# Tuning a nanobody against a MerR-type domain

A tryptophan sits in a loop near the start of the target, an HTH merR-type domain-containing protein from Actinomycetota, offering a broad ring amid polar neighbours.

Target sequence: MAETNVEWLTPKEMATRCGISPETLRYYEQEGLLNVVARNAGNQRRYDADDVAWVEVLRCLRVTALPIRELKRFAELVRQGNDGLAGRIDLLKAHRREVLAQRRALDGALKMIAHKIDVYAQQLDSVPPVDTHGMNTTPTLRGQGVRRAL

Starting nanobody: QVQLVETGGGLVQAGGSLRLSCVASGGTYSSSRMGWFRQAPGKERDFVAGISLHLGLTYYQDSVKGRFTISRDNAKNTVYLQMNSLKPEDTAVYYCKAVVPSPDGSRKAVDVWGRGTLVTVSS

Structure prediction before any mutation:
Amino acid sequence: MAETNVEWLTPKEMATRCGISPETLRYYEQEGLLNVVARNAGNQRRYDADDVAWVEVLRCLRVTALPIRELKRFAELVRQGNDGLAGRIDLLKAHRREVLAQRRALDGALKMIAHKIDVYAQQLDSVPPVDTHGMNTTPTLRGQGVRRAL
Amino acid sequence: QVQLVETGGGLVQAGGSLRLSCVASGGTYSSSRMGWFRQAPGKERDFVAGISLHLGLTYYQDSVKGRFTISRDNAKNTVYLQMNSLKPEDTAVYYCKAVVPSPDGSRKAVDVWGRGTLVTVSS
Repeated sequence: MAETNVEWLTPKEMATRCGISPETLRYYEQEGLLNVVARNAGNQRRYDADDVAWVEVLRCLRVTALPIRELKRFAELVRQGNDGLAGRIDLLKAHRREVLAQRRALDGALKMIAHKIDVYAQQLDSVPPVDTHGMNTTPTLRGQGVRRAL
Repeated sequence: QVQLVETGGGLVQAGGSLRLSCVASGGTYSSSRMGWFRQAPGKERDFVAGISLHLGLTYYQDSVKGRFTISRDNAKNTVYLQMNSLKPEDTAVYYCKAVVPSPDGSRKAVDVWGRGTLVTVSS
């Protein structure tokens, strides 16, 4: 390991670096997702690059909707080192399957949304403009690009 | 404050094995990076192996890759160095090191060293 200058982060700096709120960082600690966080003589929390990398992993799994119980299971498997390696692989494989299923569902939803946009755009093009002599047009209630169906 | 105590050194024949242990006590050290260094007579202290806490990433000096294995037991606050296929060139005092926050409130790191344990490999 190359000798490096280690500079410890405060909780605020840590949260900023990881792209989470300080409250989320404390929640992770309270739920046992972090090991004991280093403290200086004033009992202030300090975080290093290993902590940053770990929280970035936790954040990735949370963004993809891994349940908190499974995230705790994952953290425990990491703490087991090589003994937990097979379990980590299995957990991540199962999660990948779930994420892929949700991506397929989102792809379908996007196709439906795109279709509705096309249909309503054609309907809008068939509505006479409110331009003229008040013949039979009522402006729709909506700003630019705002929707309607319930 | 963090204190480190190494054990497991001794005299061993070339080709033999030893397991070093480093027990950390006092202070908060779960976020510390830990490692092993060695100092042969008349030489400077040299890096041997390191391990990160959360991700368990391991690092080795090229001359020990494949022969030495670093591991960590977080429940016991202990880091191990399994040394196999030992050579006379491995003869040194082996030191455990941890990197911890400075006690003065600064953001600087402070190195904490153990007292060392002597490993002698005879030909």

Numbering runs sequentially along each chain, with no antibody scheme, and every change is in the nanobody. Of its three binding loops, CDR3 meets that tryptophan, target Trp8, while CDR2 faces the helix bearing target Asp50 and CDR1 lies beside target Val36 and Ala38.

Each mutant is built from and compared with the baseline, the best design so far. All structures and shifts in binding are computed predictions, not observations.

## Ser30Val, Leu55Phe, Tyr59Trp and Asp111Lys

What do a valine, two larger aromatics and a charge reversal achieve? The modelled interaction gets weaker. Lys111 might relieve repulsion from target Glu3, but Val30 lacks the hydroxyl that bonds to target Val36. With no reliable pose for the mutant, the cause stays open.

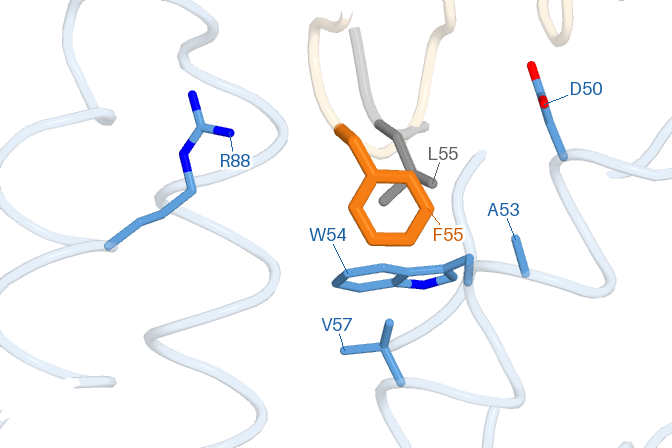
Leu55Phe near target Ala53 and Trp54, with the old side chain gray, the new one orange and target residues blue. Throughout, dashed lines are the polar contacts of just the one model drawn; the text follows the consensus of the predictions, so the two can differ.

## Ser52Asn and Gly105Arg

What if two small residues grow? The result is a weaker modelled interaction. In the baseline, Ser52 hydrogen-bonds to target Asp50, and the Gly105 backbone to target Arg46. Larger residues may disturb these bonds, though the mutant's placement is uncertain.

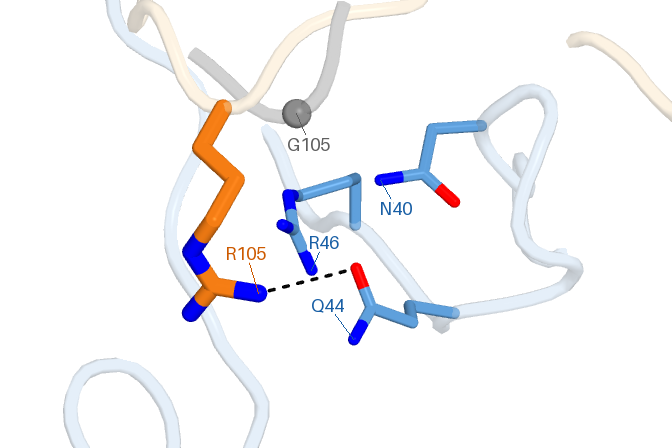
Gly105Arg beside target Asn40, Gln44 and Arg46.

## Thr28Tyr and Leu55Ser

How does adding a ring to CDR1 while trimming CDR2 play out? The modelled interaction weakens, and no dependable pose emerges. Thr28 originally rests against target Ala38, and Leu55 against target Ala53 and Trp54, a hydrophobic patch that serine probably covers poorly.

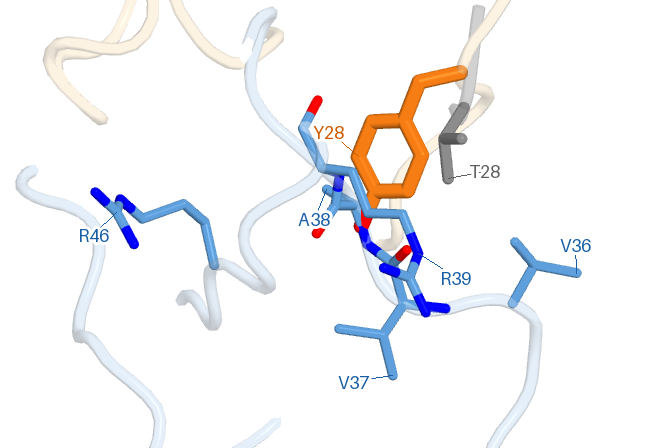
Thr28Tyr, laid onto the baseline pose, near target Ala38 and Arg39.

## Ser30Val, Ser31Gly, Gly50Arg and Leu55Gly

What comes of a valine, an arginine and two new glycines? They weaken the modelled interaction and leave the pose unresolved. The nanobody's Ser31 and Gly50 have no steady contacts to lose, but the Ser30 hydroxyl and Leu55 side chain, which both engage the target, disappear.

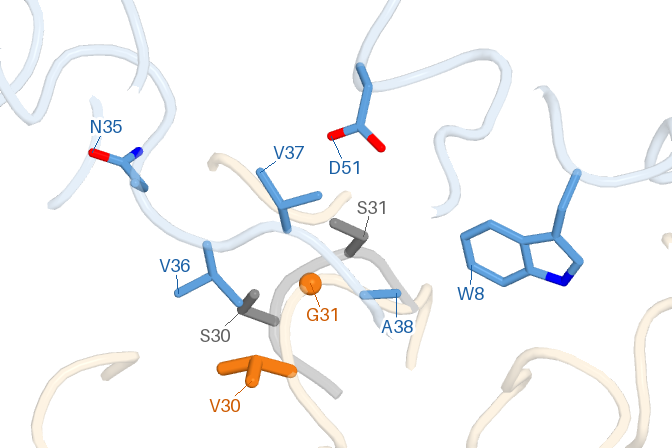
Ser30Val and Ser31Gly beside target Val36, Val37 and Ala38.

## His54Ser, Pro103Tyr and Arg107Asn

Suppose two polar residues shrink and a proline becomes tyrosine: what follows? The modelled interaction gets much stronger, and this mutant becomes the baseline.

In CDR2, Ser54 gives up histidine's packing against target Trp54 but still hydrogen-bonds to target Asp51. In CDR3, Asn107 trades a salt bridge with target Glu13 for a hydrogen bond to target Arg46, whose positive charge may suit a neutral neighbour. Tyr103, like the proline, only grazes target Ala41. Elsewhere, the nanobody's Arg33 gains a salt bridge to target Asp50, and its Gly56 backbone bonds to target Arg88. The interface seems to resettle, with no single change isolated as the cause.

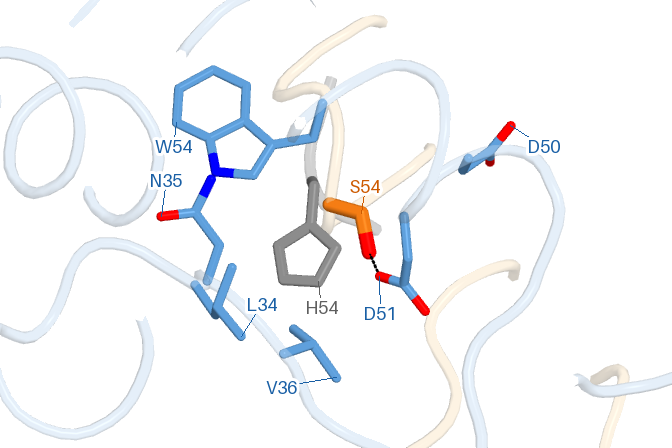
His54Ser among target Asn35, Asp50, Asp51 and Trp54.

## Thr28Tyr, Tyr29Trp, Leu53Phe and Tyr59Phe

Where do four aromatic replacements lead? To a stronger modelled interaction, so all are carried forward. Thr28 has no steady contact by now, whereas Tyr28 lies along target Arg39, Asn40 and Ala41, bonding to the alanine's backbone. Phe53 meets target Val36 as leucine does, positions 29 and 59 make no lasting contact, and the nanobody's Ser32 gains a hydrogen bond to target Asp48. Thr28Tyr has now appeared in both a weaker and a stronger mutant, so context matters.

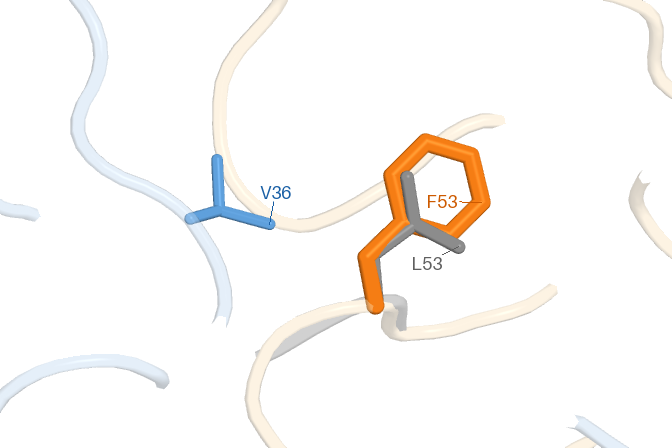
Leu53Phe next to target Val36.

## Tyr28Lys, Ser30Leu, Arg33Lys and Gly56Phe

How do two lysines and two hydrophobic residues fare? The modelled interaction becomes much weaker. Lys33 pairs with target Asp48 and Asp50, Leu30 meets target Val36, and Phe56 reaches target Val78 and Arg79. These gains apparently cannot offset the losses, which include the Tyr28 packing and the backbone bond from Gly56 to target Arg88.

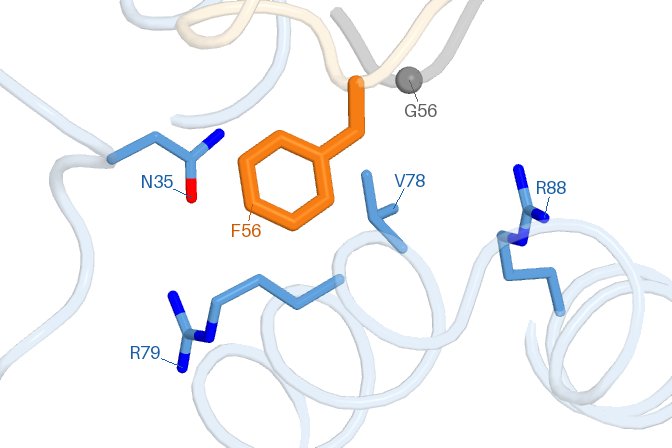
Gly56Phe with target Val78, Arg79 and Arg88.

## Tyr28Ala, Ser52Gln, Val99Leu and Lys108Glu

What happens when these changes span all three loops? They greatly weaken the modelled interaction, leaving no trustworthy pose. Plausible costs are losing the ring that lies along target Arg39 to Ala41 and lengthening the partner of target Asp50. Val99 and Lys108 only brush the target in the baseline.

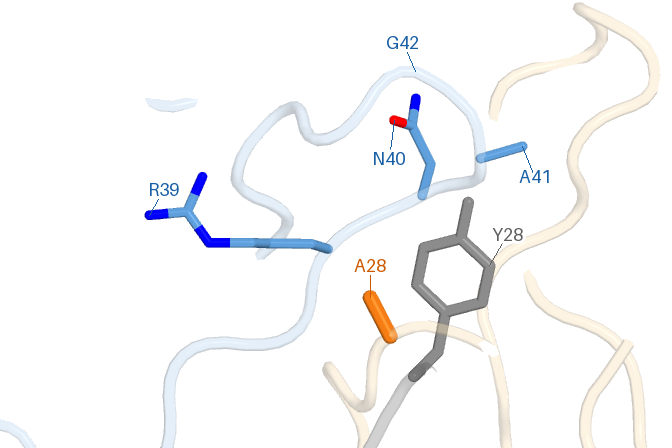
Tyr28Ala, laid onto the baseline pose, beside target Arg39, Asn40 and Ala41.

## Ser30Arg, Asn107Val and Val112Ala

What about a CDR1 arginine with two aliphatic replacements in CDR3? Here the modelled interaction is weaker. Arg30 leans on target Val36, and position 112 loses a faint touch with target Met1. Val107 keeps the backbone bond to target Trp8, but its packing shifts from that residue to target Glu7, perhaps a poorer match for a nonpolar group.

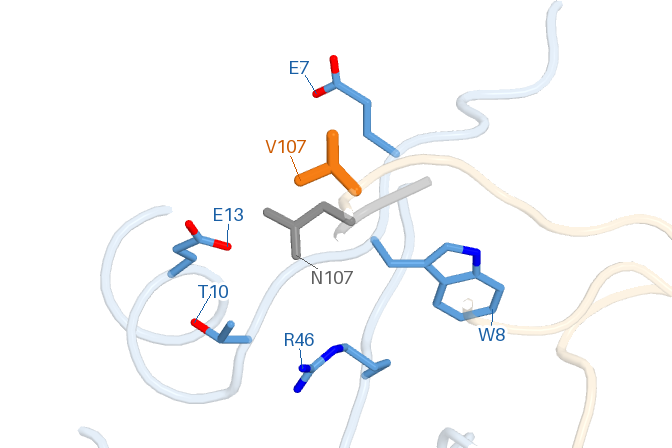
Asn107Val near target Glu7, Trp8 and Arg46.

## Pro101Leu and Ala109Gly

What is the effect of two changes that loosen CDR3? The modelled interaction strengthens, and both join the baseline. Leu101 keeps proline's contacts with target Trp8, Ala38, Asn40 and Arg46 and adds target Arg39. Gly109 gives up side-chain packing but bonds backbone to backbone with target Asn5 as well as Val6, possibly because the chains can draw closer. The nanobody's Asn107 also gains a bond to target Asn40.

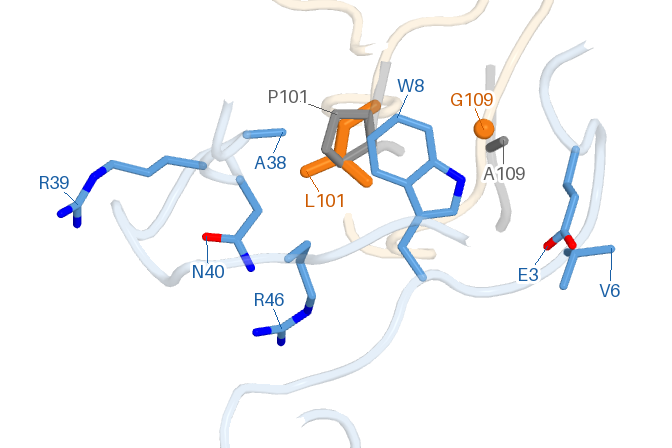
Pro101Leu and Ala109Gly with target Val6, Trp8, Arg39 and Arg46.

## Ser32Trp and Lys108Thr

How does the interface take a larger residue in CDR1 and a shorter one in CDR3? The modelled interaction weakens sharply. Trp32 loses serine's bond to target Asp48 and finds no substitute. Lysine's long chain lies along target Asn5, Val6 and Glu7, while threonine merely skims the glutamate. Neighbouring bonds to target Thr4 and Asn5 vanish too.

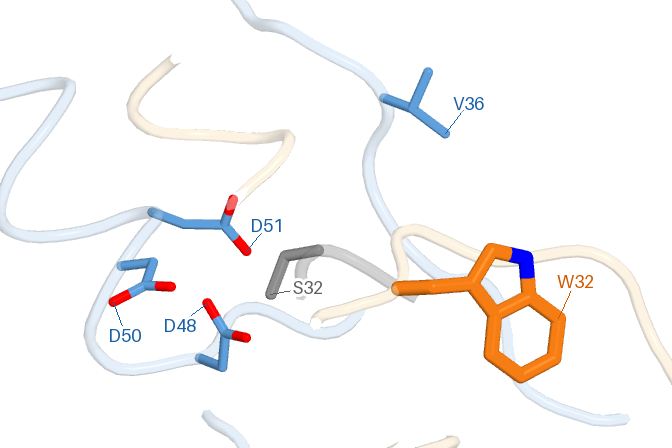
Ser32Trp near target Asp48, Asp50 and Asp51.

## Ser30Thr, Ser52Asp, Leu55Tyr and Gly109Asn

What do four larger polar residues bring? A much weaker modelled interaction, with no settled pose. Judging from the baseline, Asp52 would face the like charge of target Asp50, and Asn109 might hinder backbone pairing with target Asn5 and Val6.

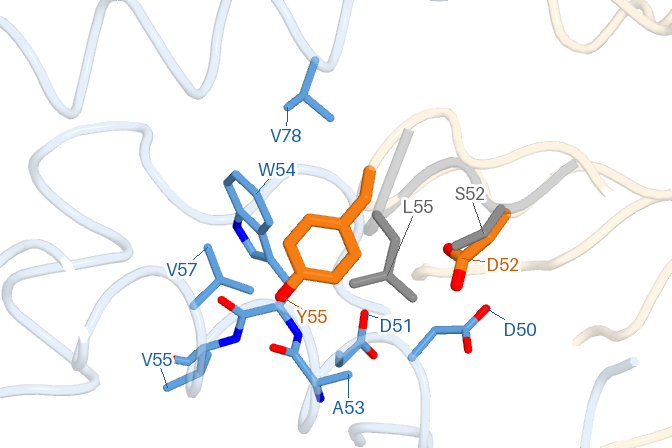
Leu55Tyr and Ser52Asp, laid onto the baseline pose, near target Asp50, Ala53 and Trp54.

## Ser32Asn and Gly109Leu

Which way do an amide and a leucine tip the balance? The modelled interaction gets far weaker. The mutant cannot be placed reliably, but Asn32 may fit target Asp48 less well than serine, and Leu109 may crowd target Asn5 and Val6.

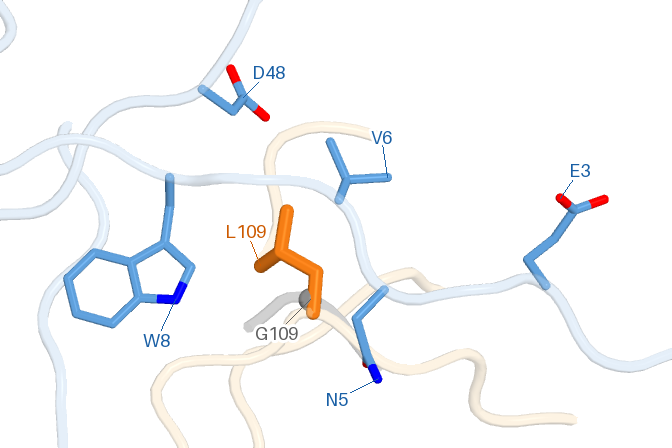
Gly109Leu beside target Asn5, Val6 and Trp8.

## Leu55Lys, Lys108Gly and Gly109Asn

What if CDR2 gains a lysine while CDR3 loses one and takes an asparagine? The modelled interaction weakens greatly, and the pose is uncertain. Lys55 would bring charge to target Ala53 and Trp54, while the other changes probably disrupt the contacts along target Asn5 to Glu7.

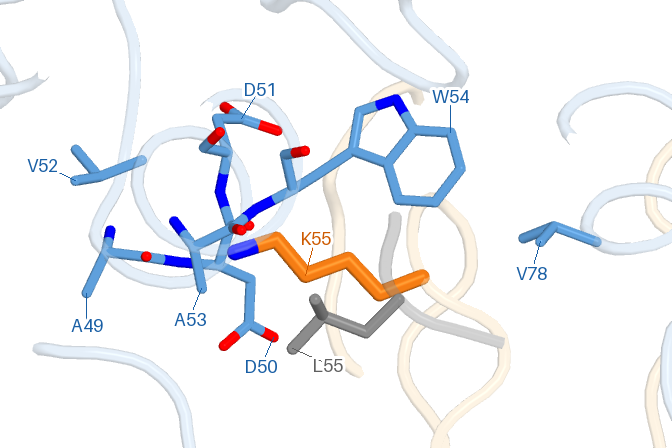
Leu55Lys, laid onto the baseline pose, near target Asp50, Ala53 and Trp54.

## Ser31Ala and Phe53Trp

How do two conservative changes turn out? They leave the modelled interaction much weaker, without a credible pose. Both original residues only graze the target around its Val36, so the contacts do not explain this result.

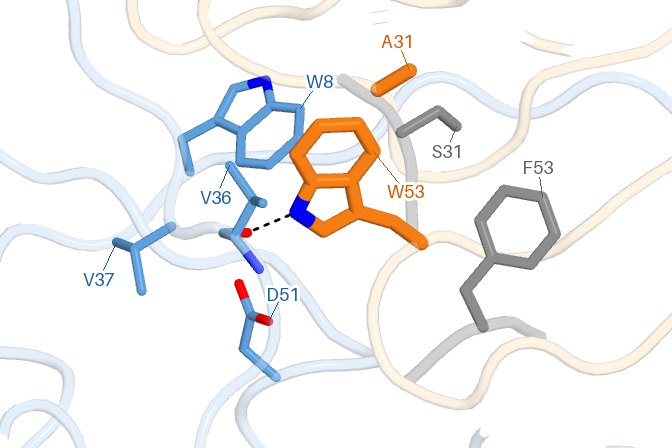
Phe53Trp and Ser31Ala with target Trp8, Val36, Val37 and Asp51.

## Tyr28Phe, Ser30Arg, Arg33Asn and Gly109Ala

What follows from reworking CDR1 and restoring alanine at 109? The modelled interaction comes out far weaker, with no clear placement. Phe28 lacks the hydroxyl that likely bonds to the backbone of target Arg39, and Asn33 cannot form a salt bridge with target Asp50. Earlier baselines accommodate Ala109, so it seems unlikely to be the whole cause.

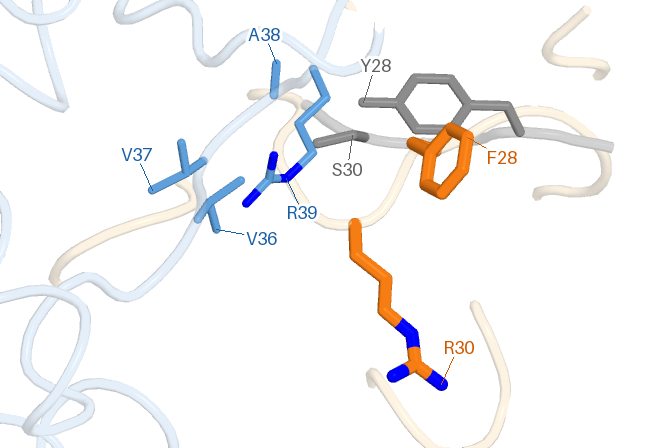
Tyr28Phe and Ser30Arg, laid onto the baseline pose, along target Val36 to Arg39.

## What this target wants

The best design carries Thr28Tyr, Tyr29Trp, Leu53Phe, His54Ser, Tyr59Phe, Pro101Leu, Pro103Tyr, Arg107Asn and Ala109Gly. Its interface is confidently predicted, and its modelled interaction is much stronger than at the start.

Final nanobody: QVQLVETGGGLVQAGGSLRLSCVASGGYWSSSRMGWFRQAPGKERDFVAGISFSLGLTFYQDSVKGRFTISRDNAKNTVYLQMNSLKPEDTAVYYCKAVVLSYDGSNKGVDVWGRGTLVTVSS

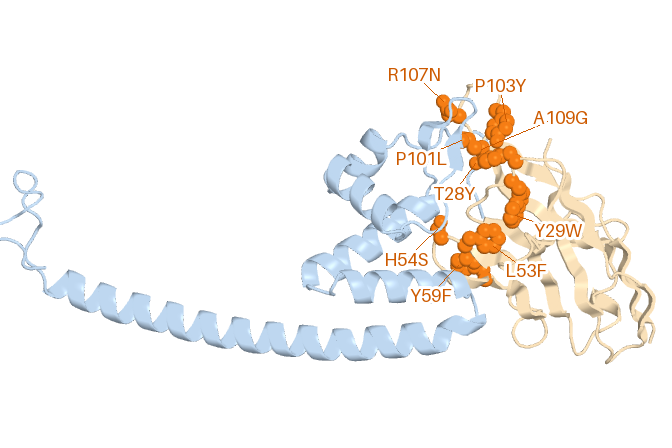
The final complex, with the target pale blue, the nanobody pale orange and side chains that differ from the start as orange spheres.

Because the changes always come in groups, preferences at single positions are inferences. Around target Asp48, Asp50 and Asp51, the predictions favor small hydroxyl groups at nanobody positions 32, 52 and 54, plus arginine at 33. They favor leucine at 55 against target Ala53 and Trp54, glycine at 56 beside target Arg88, and tyrosine at 28 by target Arg39.

In CDR3, they favor hydrophobic Leu101 against target Trp8, neutral polar Asn107 near target Asn40 and Arg46, and long Lys108 followed by tiny Gly109 along the target's N-terminal loop.

The predictions argue against bulk at nanobody positions 32, 52, 56 and 109, negative charge facing the target's aspartates, and replacing the nanobody's Leu55 or Lys108.